Engineer: The starting design is a 63-residue minibinder for a WYL domain-containing protein from Alphaproteobacteria.

Target: MTFYTIKEAIRAGCRLKLSLPDSERIVEPHVLGRDRRGKTLLRAYQVSGPADDGAPWKVFDVDRIEHAVENGGRFDHPRPGYRPNDRSMTGGIIERL

Starting design: EAEYWRQELRSGLGASYPRRLARLRREMREARRAGDEERYRRVARDFERVQRFAKAVKRLAAQ

This is the structural model for those sequences.
Amino acid sequence: MTFYTIKEAIRAGCRLKLSLPDSERIVEPHVLGRDRRGKTLLRAYQVSGPADDGAPWKVFDVDRIEHAVENGGRFDHPRPGYRPNDRSMTGGIIERL
Amino acid sequence: EAEYWRQELRSGLGASYPRRLARLRREMREARRAGDEERYRRVARDFERVQRFAKAVKRLAAQ
Repeated sequence: MTFYTIKEAIRAGCRLKLSLPDSERIVEPHVLGRDRRGKTLLRAYQVSGPADDGAPWKVFDVDRIEHAVENGGRFDHPRPGYRPNDRSMTGGIIERL
Repeated sequence: EAEYWRQELRSGLGASYPRRLARLRREMREARRAGDEERYRRVARDFERVQRFAKAVKRLAAQ
């Protein structure tokens, strides 16, 4: 369910609310793919939620996302720093903007 | 702001959009030849999104 929700949000350009064990955040999903070991990763631009190093670009382990739901409307352009050929996705890109 | 997007158009993102649109166009033709309506609609939706995003980046670069 979470995987499909994320994939479709990228296809539609929809923001997502992601629920992780200790936080919730609103993100703009940009790239869904896999690393060398087959772990599913999501590169997303965080627009609300917990601050960390001041870095809005996050990489999420999709298996750690407890819930993903469309929230915060659509976005119509990528964010500064978007890399269509995400180097973390060495196992392949599944979906991207 | 506009200078950032002008740089992105000149670099990897700018090169990516025309190539992706051309590939998606080819995939739509292939799906039509195969009579695969579900694949055609899926690829066409992807084409429309990529086209919208490409146009939006161009608009931002022109500001």

How does it sit?

Analyst: Its three helices mainly engage the target's Arg74–Pro84 loop. Binder Tyr4, Trp5 and Leu13 cover the loop's later, proline-rich part, while Phe53 lies against target Phe75 through Pro78 and Leu97. Binder Asp46 forms a salt bridge with target Arg11, but several binder arginines sit near target arginines. All structures and binding effects here are computed and could be mistaken.

Engineer: In the first trial, are Trp5→Tyr and Arg42→Gln tolerated without loss of affinity?

Analyst: No, predicted affinity falls, and no reliable pose emerges. Trp5 rests on target Pro78, Arg79 and Pro80, and a smaller ring may cover them less well. Gln42 removes a charge near target Arg11, but the two effects can't be separated.

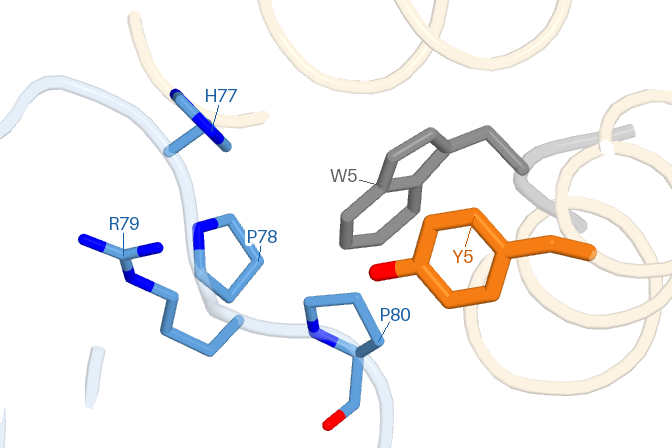
Trp5→Tyr overlaid on the earlier pose near target Pro78–Pro80, with the old side chain gray, the new orange and target residues blue. Dashes in these pictures mark polar contacts in a single prediction; the text goes by what most predictions agree on, which may be fewer bonds.

Engineer: Does a variant with Gly12→Pro, Leu13→Arg, Glu27→Leu and Ala56→Leu hold on more tightly?

Analyst: Seemingly not; its modelled grip loosens and its placement is uncertain. Of these positions, only Leu13 makes firm contact, with target Tyr82 and Pro84. Arginine may suit that nonpolar patch poorly, and proline could disturb the binder's second helix.

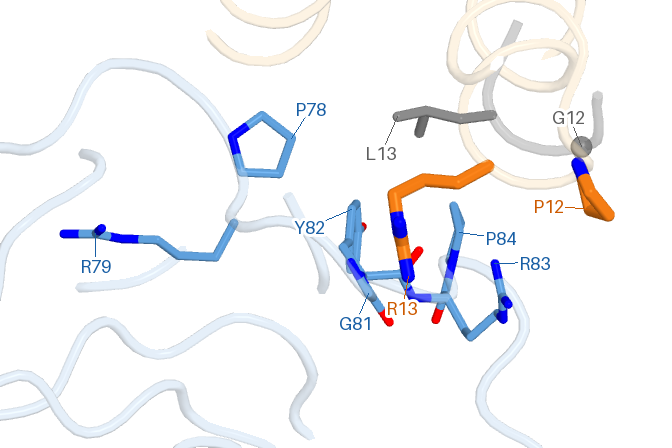
Leu13→Arg and Gly12→Pro overlaid on the earlier pose near target Tyr82 and Pro84.

Engineer: In which direction do Glu8→Phe and Leu13→Val push binding?

Analyst: Upward, by prediction, making this the working design. Phe8 packs against target Tyr82, which glutamate only grazed, plausibly adding useful nonpolar contact. Val13 keeps target Pro84 and trades Tyr82 for Arg96. Binder Glu48 also gains a salt bridge to target Arg74, and two close arginine pairs separate.

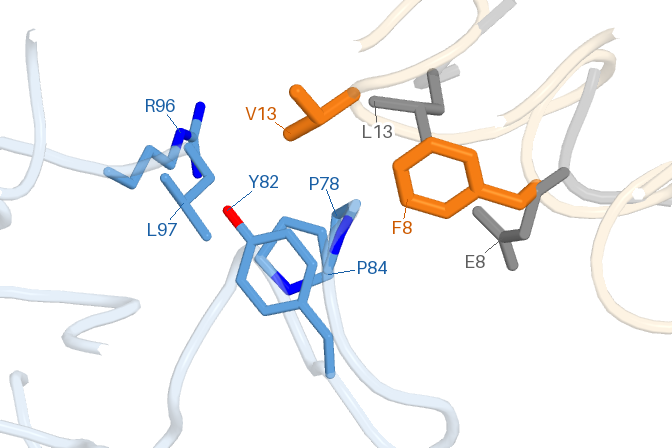
Glu8→Phe and Leu13→Val in the new pose near target Tyr82, Pro84 and Arg96.

Engineer: Would Ala54→Tyr with Lys58→Leu be preferred over the working design?

Analyst: Yes, it is predicted to bind better, and both replacements stay. Neither position touches the target steadily, before or after, and binder Val13 loses target Arg96, so the contacts don't explain the gain.

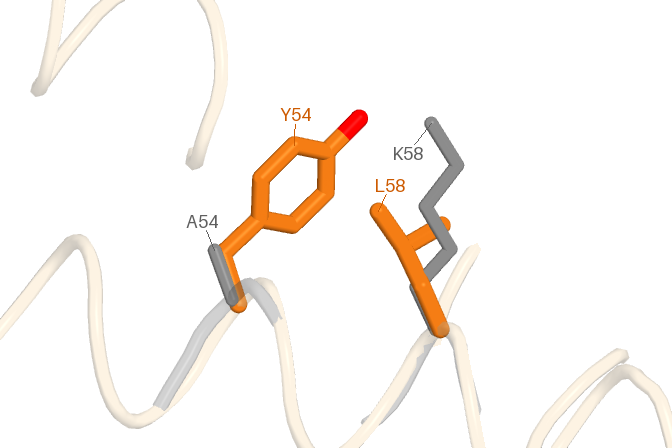
Ala54→Tyr and Lys58→Leu, with no target residue close enough to draw.

Engineer: What is the expected outcome of Ala15→Arg and Phe53→Met?

Analyst: Probably much weaker binding, with no dependable pose. Ala15 has no steady contact, whereas Phe53 nestles among target Gly13, Phe75 through Pro78, and Leu97. Exchanging that ring for a flexible chain may be costly in this setting.

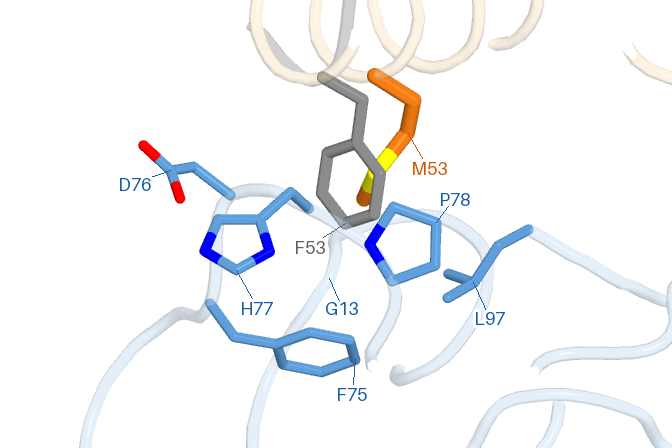
Phe53→Met near target Phe75, Pro78 and Leu97.

Engineer: Is Phe53→Met tolerated alongside Arg41→Glu instead?

Analyst: No, predicted affinity drops sharply, again without a settled pose. Arg41 makes no lasting target contact. Suspicion falls on the shared methionine, at least in this version of the binder.

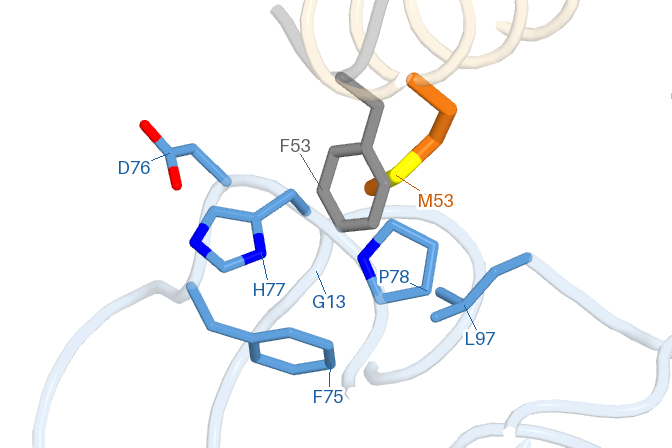
Phe53→Met beside target Gly13, Phe75–Pro78 and Leu97.

Engineer: Do Tyr4→Phe, Arg20→Met, Arg42→Lys and Phe53→Tyr tighten the hold?

Analyst: Seemingly not; the modelled grip is far looser and the pose unresolved. Phe4 lacks the hydroxyl of Tyr4, which hydrogen-bonds to the backbone of target Gly81, while Tyr53 adds a hydroxyl at a closely packed site. Either could hurt, as could the other two replacements.

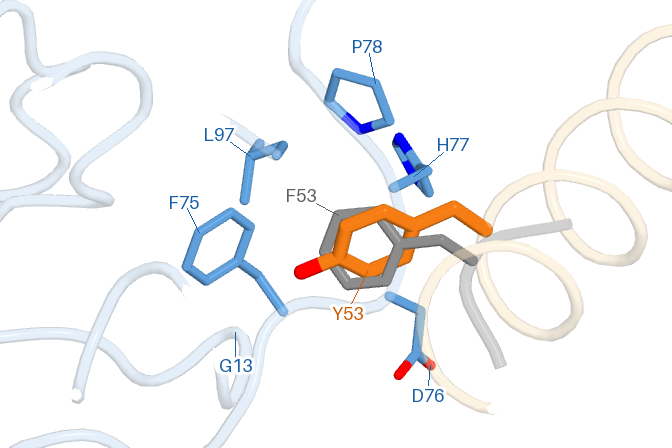
Phe53→Tyr near target Phe75–Pro78 and Leu97.

Engineer: Which way do Arg49→Met and Ala56→Gly move binding?

Analyst: Upward in the prediction, so both join the working design. Met49 gives up a hydrogen bond to the backbone of target Arg11 but still packs on Arg11, Ala12, Gly13 and Leu97. Keeping a long chain while shedding positive charge may suit that spot. Gly56 only brushes target Asp76, where alanine packed, perhaps leaving the loop more room.

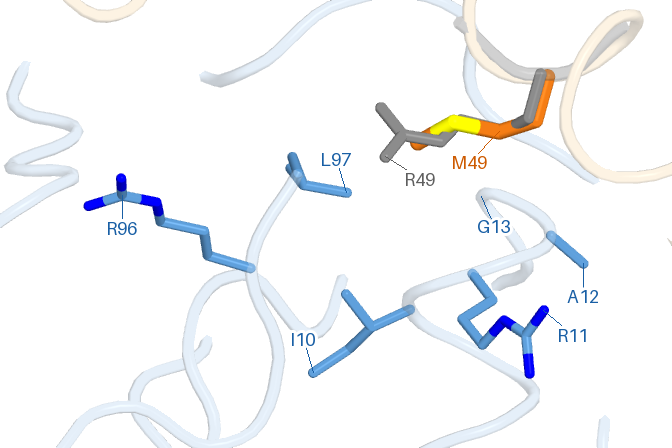
Arg49→Met near target Arg11, Ala12, Gly13 and Leu97.

Engineer: Would Arg10→Lys, Arg41→Glu, Val43→Ala and Phe53→Met together be preferred?

Analyst: Yes, predicted binding improves, and all four carry forward. The first three make no steady target contact. Met53 keeps the ring's partners except target Gly13, and binder Val57 picks up target Pro78. Since Glu41 with Met53 fared badly before, context evidently matters. Nearby Met49 and Gly56 might accommodate methionine, though Lys10 and Ala43 are also new.

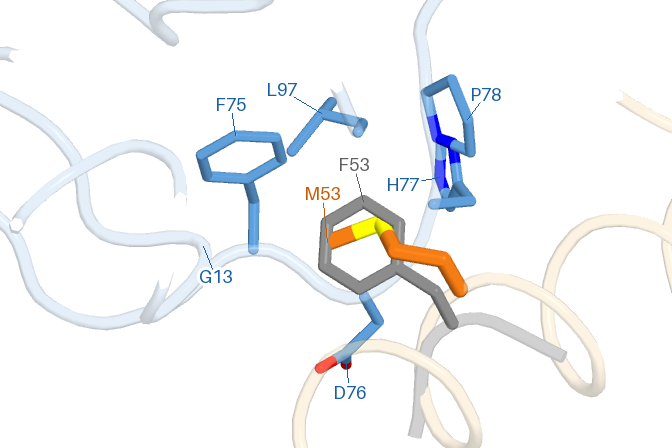
Phe53→Met with target Phe75–Pro78 and Leu97.

Engineer: What should we expect from Arg52→Ser and Met53→Ile?

Analyst: Probably greatly diminished binding, with no trustworthy pose. In the working design, Arg52 hydrogen-bonds to the backbone of target Ala12, Gly13 and Phe75, a span serine is too short to bridge. Branched isoleucine may also fit methionine's space poorly.

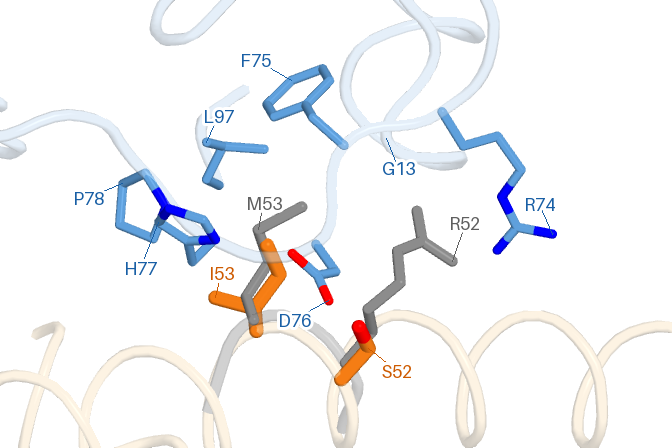
Arg52→Ser and Met53→Ile near target Gly13, Arg74–Pro78 and Leu97.

Engineer: Does affinity survive Trp5→Met and Arg20→Trp?

Analyst: No, a large loss is predicted, and the binder finds no clear position. Methionine lacks the flat face that Trp5 offers target Pro78 through Pro80. Arg20 only skims target Arg96 and Leu97, where tryptophan might be too bulky.

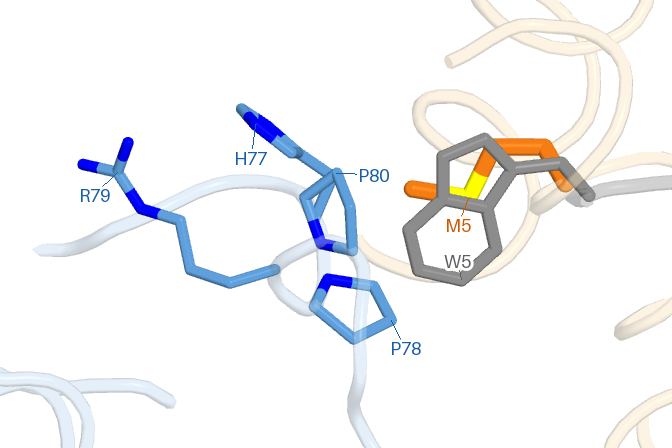
Trp5→Met near target Pro78, Arg79 and Pro80.

Engineer: Does the variant with Trp5→Thr and Gly56→Gln grip more tightly?

Analyst: Seemingly not; it is computed to hold far more weakly, in no definite pose. Threonine probably leaves the target's prolines uncovered, and glutamine could crowd target Asp76 and His77, which glycine just skirts.

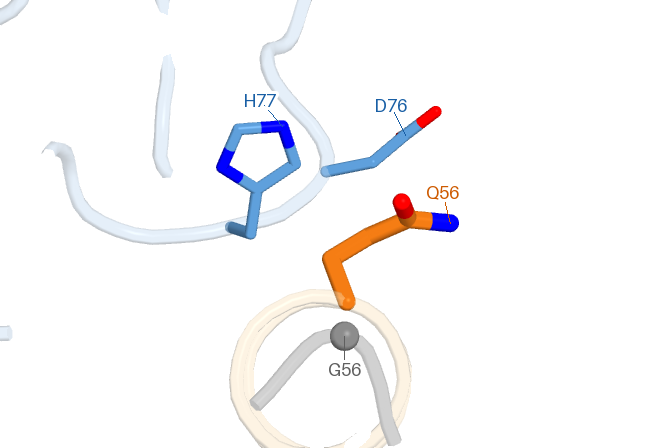
Gly56→Gln overlaid on the earlier pose near target Asp76 and His77.

Engineer: Where do Glu1→Asp and Val13→Leu take binding?

Analyst: Upward, according to the prediction, giving a new working design. Restored Leu13 reaches target Tyr82 while keeping valine's contacts with Pro84 and Arg96. Position 1 has no steady contact either way, so leucine's longer reach is the likelier cause. The earlier gain with valine may have owed more to Phe8.

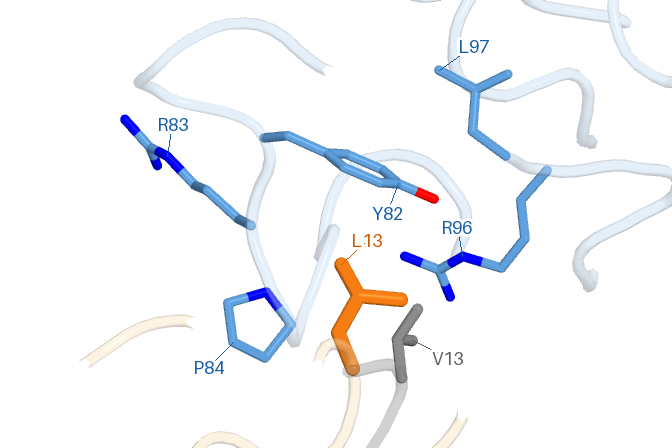
Val13→Leu near target Tyr82, Pro84 and Arg96.

Engineer: Would Trp5→Lys, Arg20→Thr, Arg42→Leu and Arg52→Glu beat the working design?

Analyst: No, the working design is predicted to bind far better, and the variant's pose is unclear. Glutamate might seem a match for nearby target Arg74, but it cannot donate Arg52's hydrogen bonds. Trp5's ring also goes, as does Arg20, now bonded to the backbone of target Leu97.

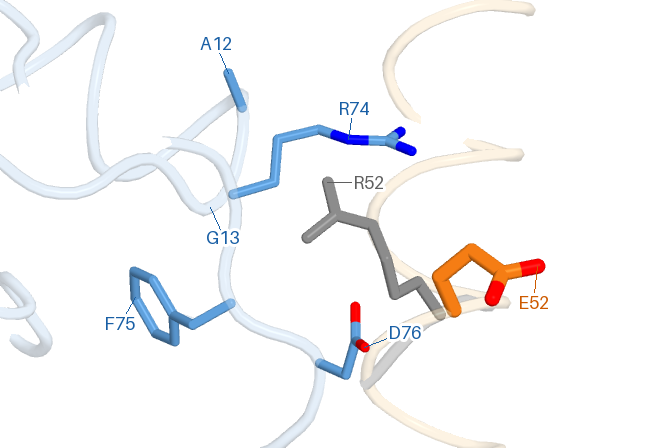
Arg52→Glu overlaid on the earlier pose near target Ala12, Gly13 and Arg74–Asp76.

Engineer: What is expected of Arg20→Ala, Glu48→Lys, Met49→Arg and Arg52→Ser?

Analyst: Probably far poorer binding, without a credible pose. Lys48 would face target Arg74 with a like charge in place of a salt bridge, and Arg49 returns positive charge near target Arg11. Two arginines that bond to target backbone go too, so blame is hard to assign.

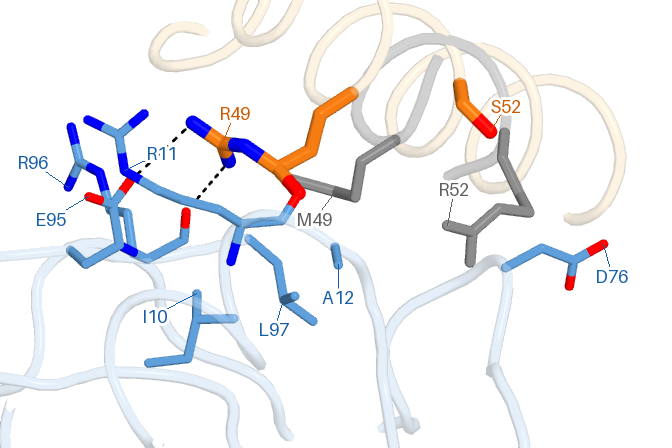
Met49→Arg and Arg52→Ser near target Arg11, Ala12, Asp76 and Leu97.

Engineer: Are Asp46→Glu and Met53→Gln tolerated?

Analyst: No, predicted affinity falls steeply, and the binder sits differently. Glu46 lacks aspartate's salt bridge to target Arg11, and Gln53 retains only target His77 of methionine's partners. Glutamine is similar in size, which suggests this site needs nonpolar character, though either replacement could drive the shift.

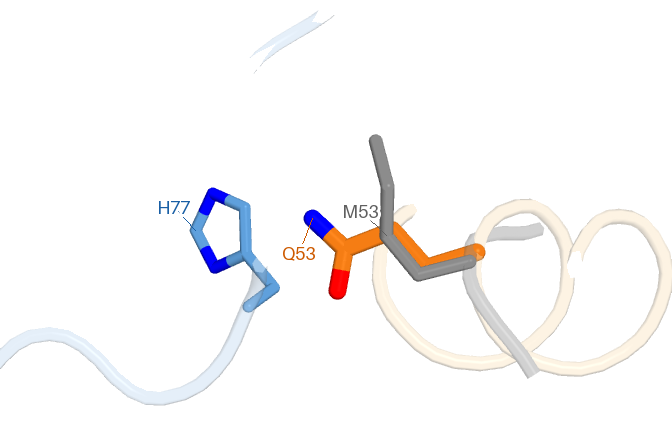
Met53→Gln in the new pose near target His77.

Engineer: Do Arg20→Val and Glu48→Tyr give a firmer hold?

Analyst: Seemingly not; the predicted hold is much weaker and the placement doubtful. Valine's side chain cannot hydrogen-bond to target Leu97, and tyrosine cannot form the salt bridge with target Arg74. Both losses may matter.

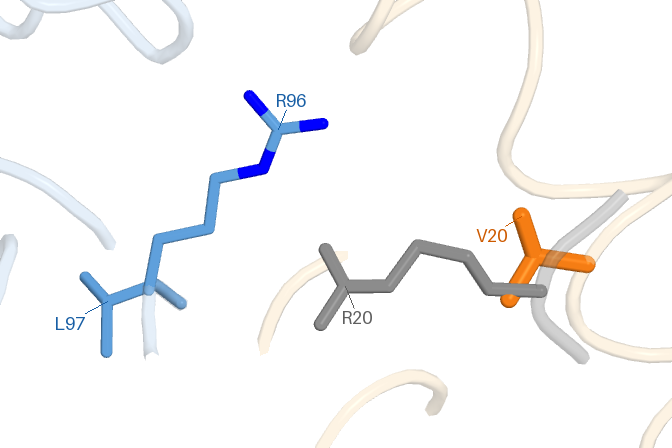
Arg20→Val near target Arg96 and Leu97.

Engineer: In which direction do Phe8→Tyr and Arg52→Lys push binding?

Analyst: Far downward, by prediction. Tyr8 adds a hydrogen bond to the backbone of target Tyr82, but Lys52 keeps only Ala12 of arginine's three backbone partners. Binder Leu13 also loses target Tyr82 and Arg96, and binder Tyr17 its bond to target Leu97. Arginine's forked tip, with several hydrogen-bond donors, may matter more than its charge.

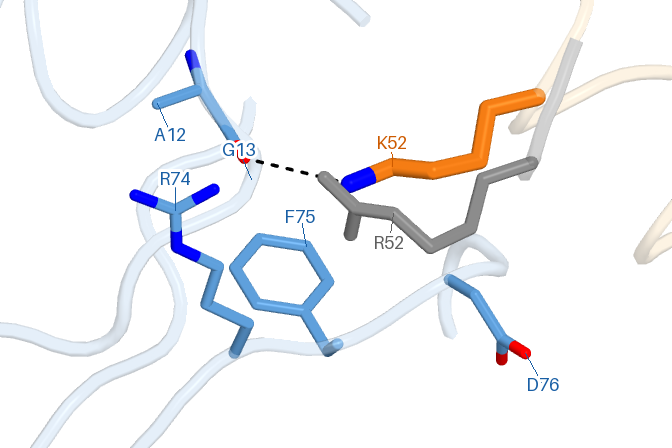
Arg52→Lys near target Ala12, Gly13 and Arg74–Asp76.

Engineer: Would Arg20→Val with Gly56→Leu be preferred?

Analyst: No, the working design is expected to bind much better, and this variant has no convincing pose. The bond from Arg20 to target Leu97 is again forfeited, and leucine may jam against target Asp76 and His77.

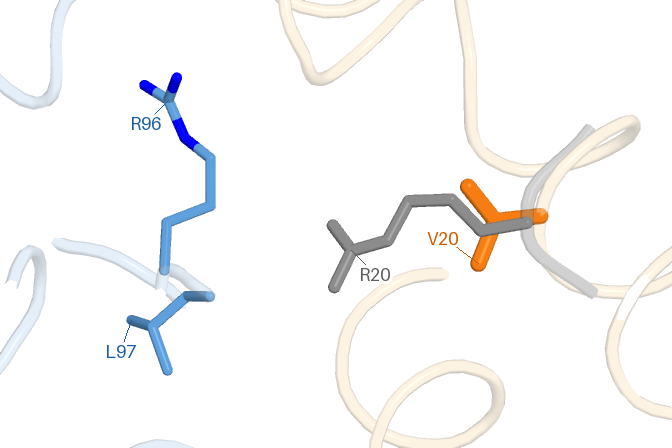
Arg20→Val overlaid on the earlier pose near target Arg96 and Leu97.

Engineer: Which design comes out best overall?

Analyst: The working design reached with Glu1→Asp and Val13→Leu. It is predicted to bind far better than the start, with a confidently modelled interface.

Final design: DAEYWRQFLKSGLGASYPRRLARLRREMREARRAGDEERYERAARDFEMVQRMYKGVLRLAAQ

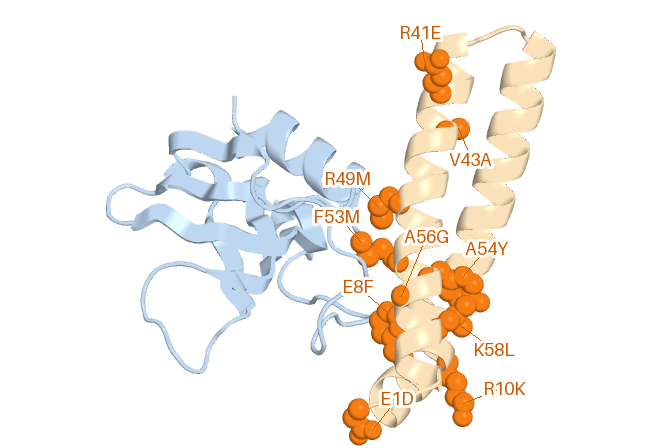
The final complex, with the target pale blue, the binder pale orange and side chains that differ from the start as orange spheres.

Engineer: So what does this target want from a binder?

Analyst: The predictions favor aromatic binder residues along the target's Pro78–Tyr82 stretch, namely Tyr4, Trp5 and Phe8, with Leu13 reaching target Tyr82 and Pro84. They favor nonpolar Met49 against target Arg11 and Leu97, and Met53 against target Phe75 through Pro78, although methionine there succeeds only with Met49, Gly56 and other replacements present.

Around that packing, they favor hydrogen-bond donors for the target's backbone: Arg52 for Ala12, Gly13 and Phe75, and Tyr17 and Arg20 for Leu97. Acidic Asp46 and Glu48 pair with target Arg11 and Arg74.

Every trial changes several residues, so the cautions are inferences. The predictions argue against replacing binder Trp5, Arg20 or Arg52, putting a polar or branched side chain at 53, adding bulk at 56, or placing positive charge at 48 and 49.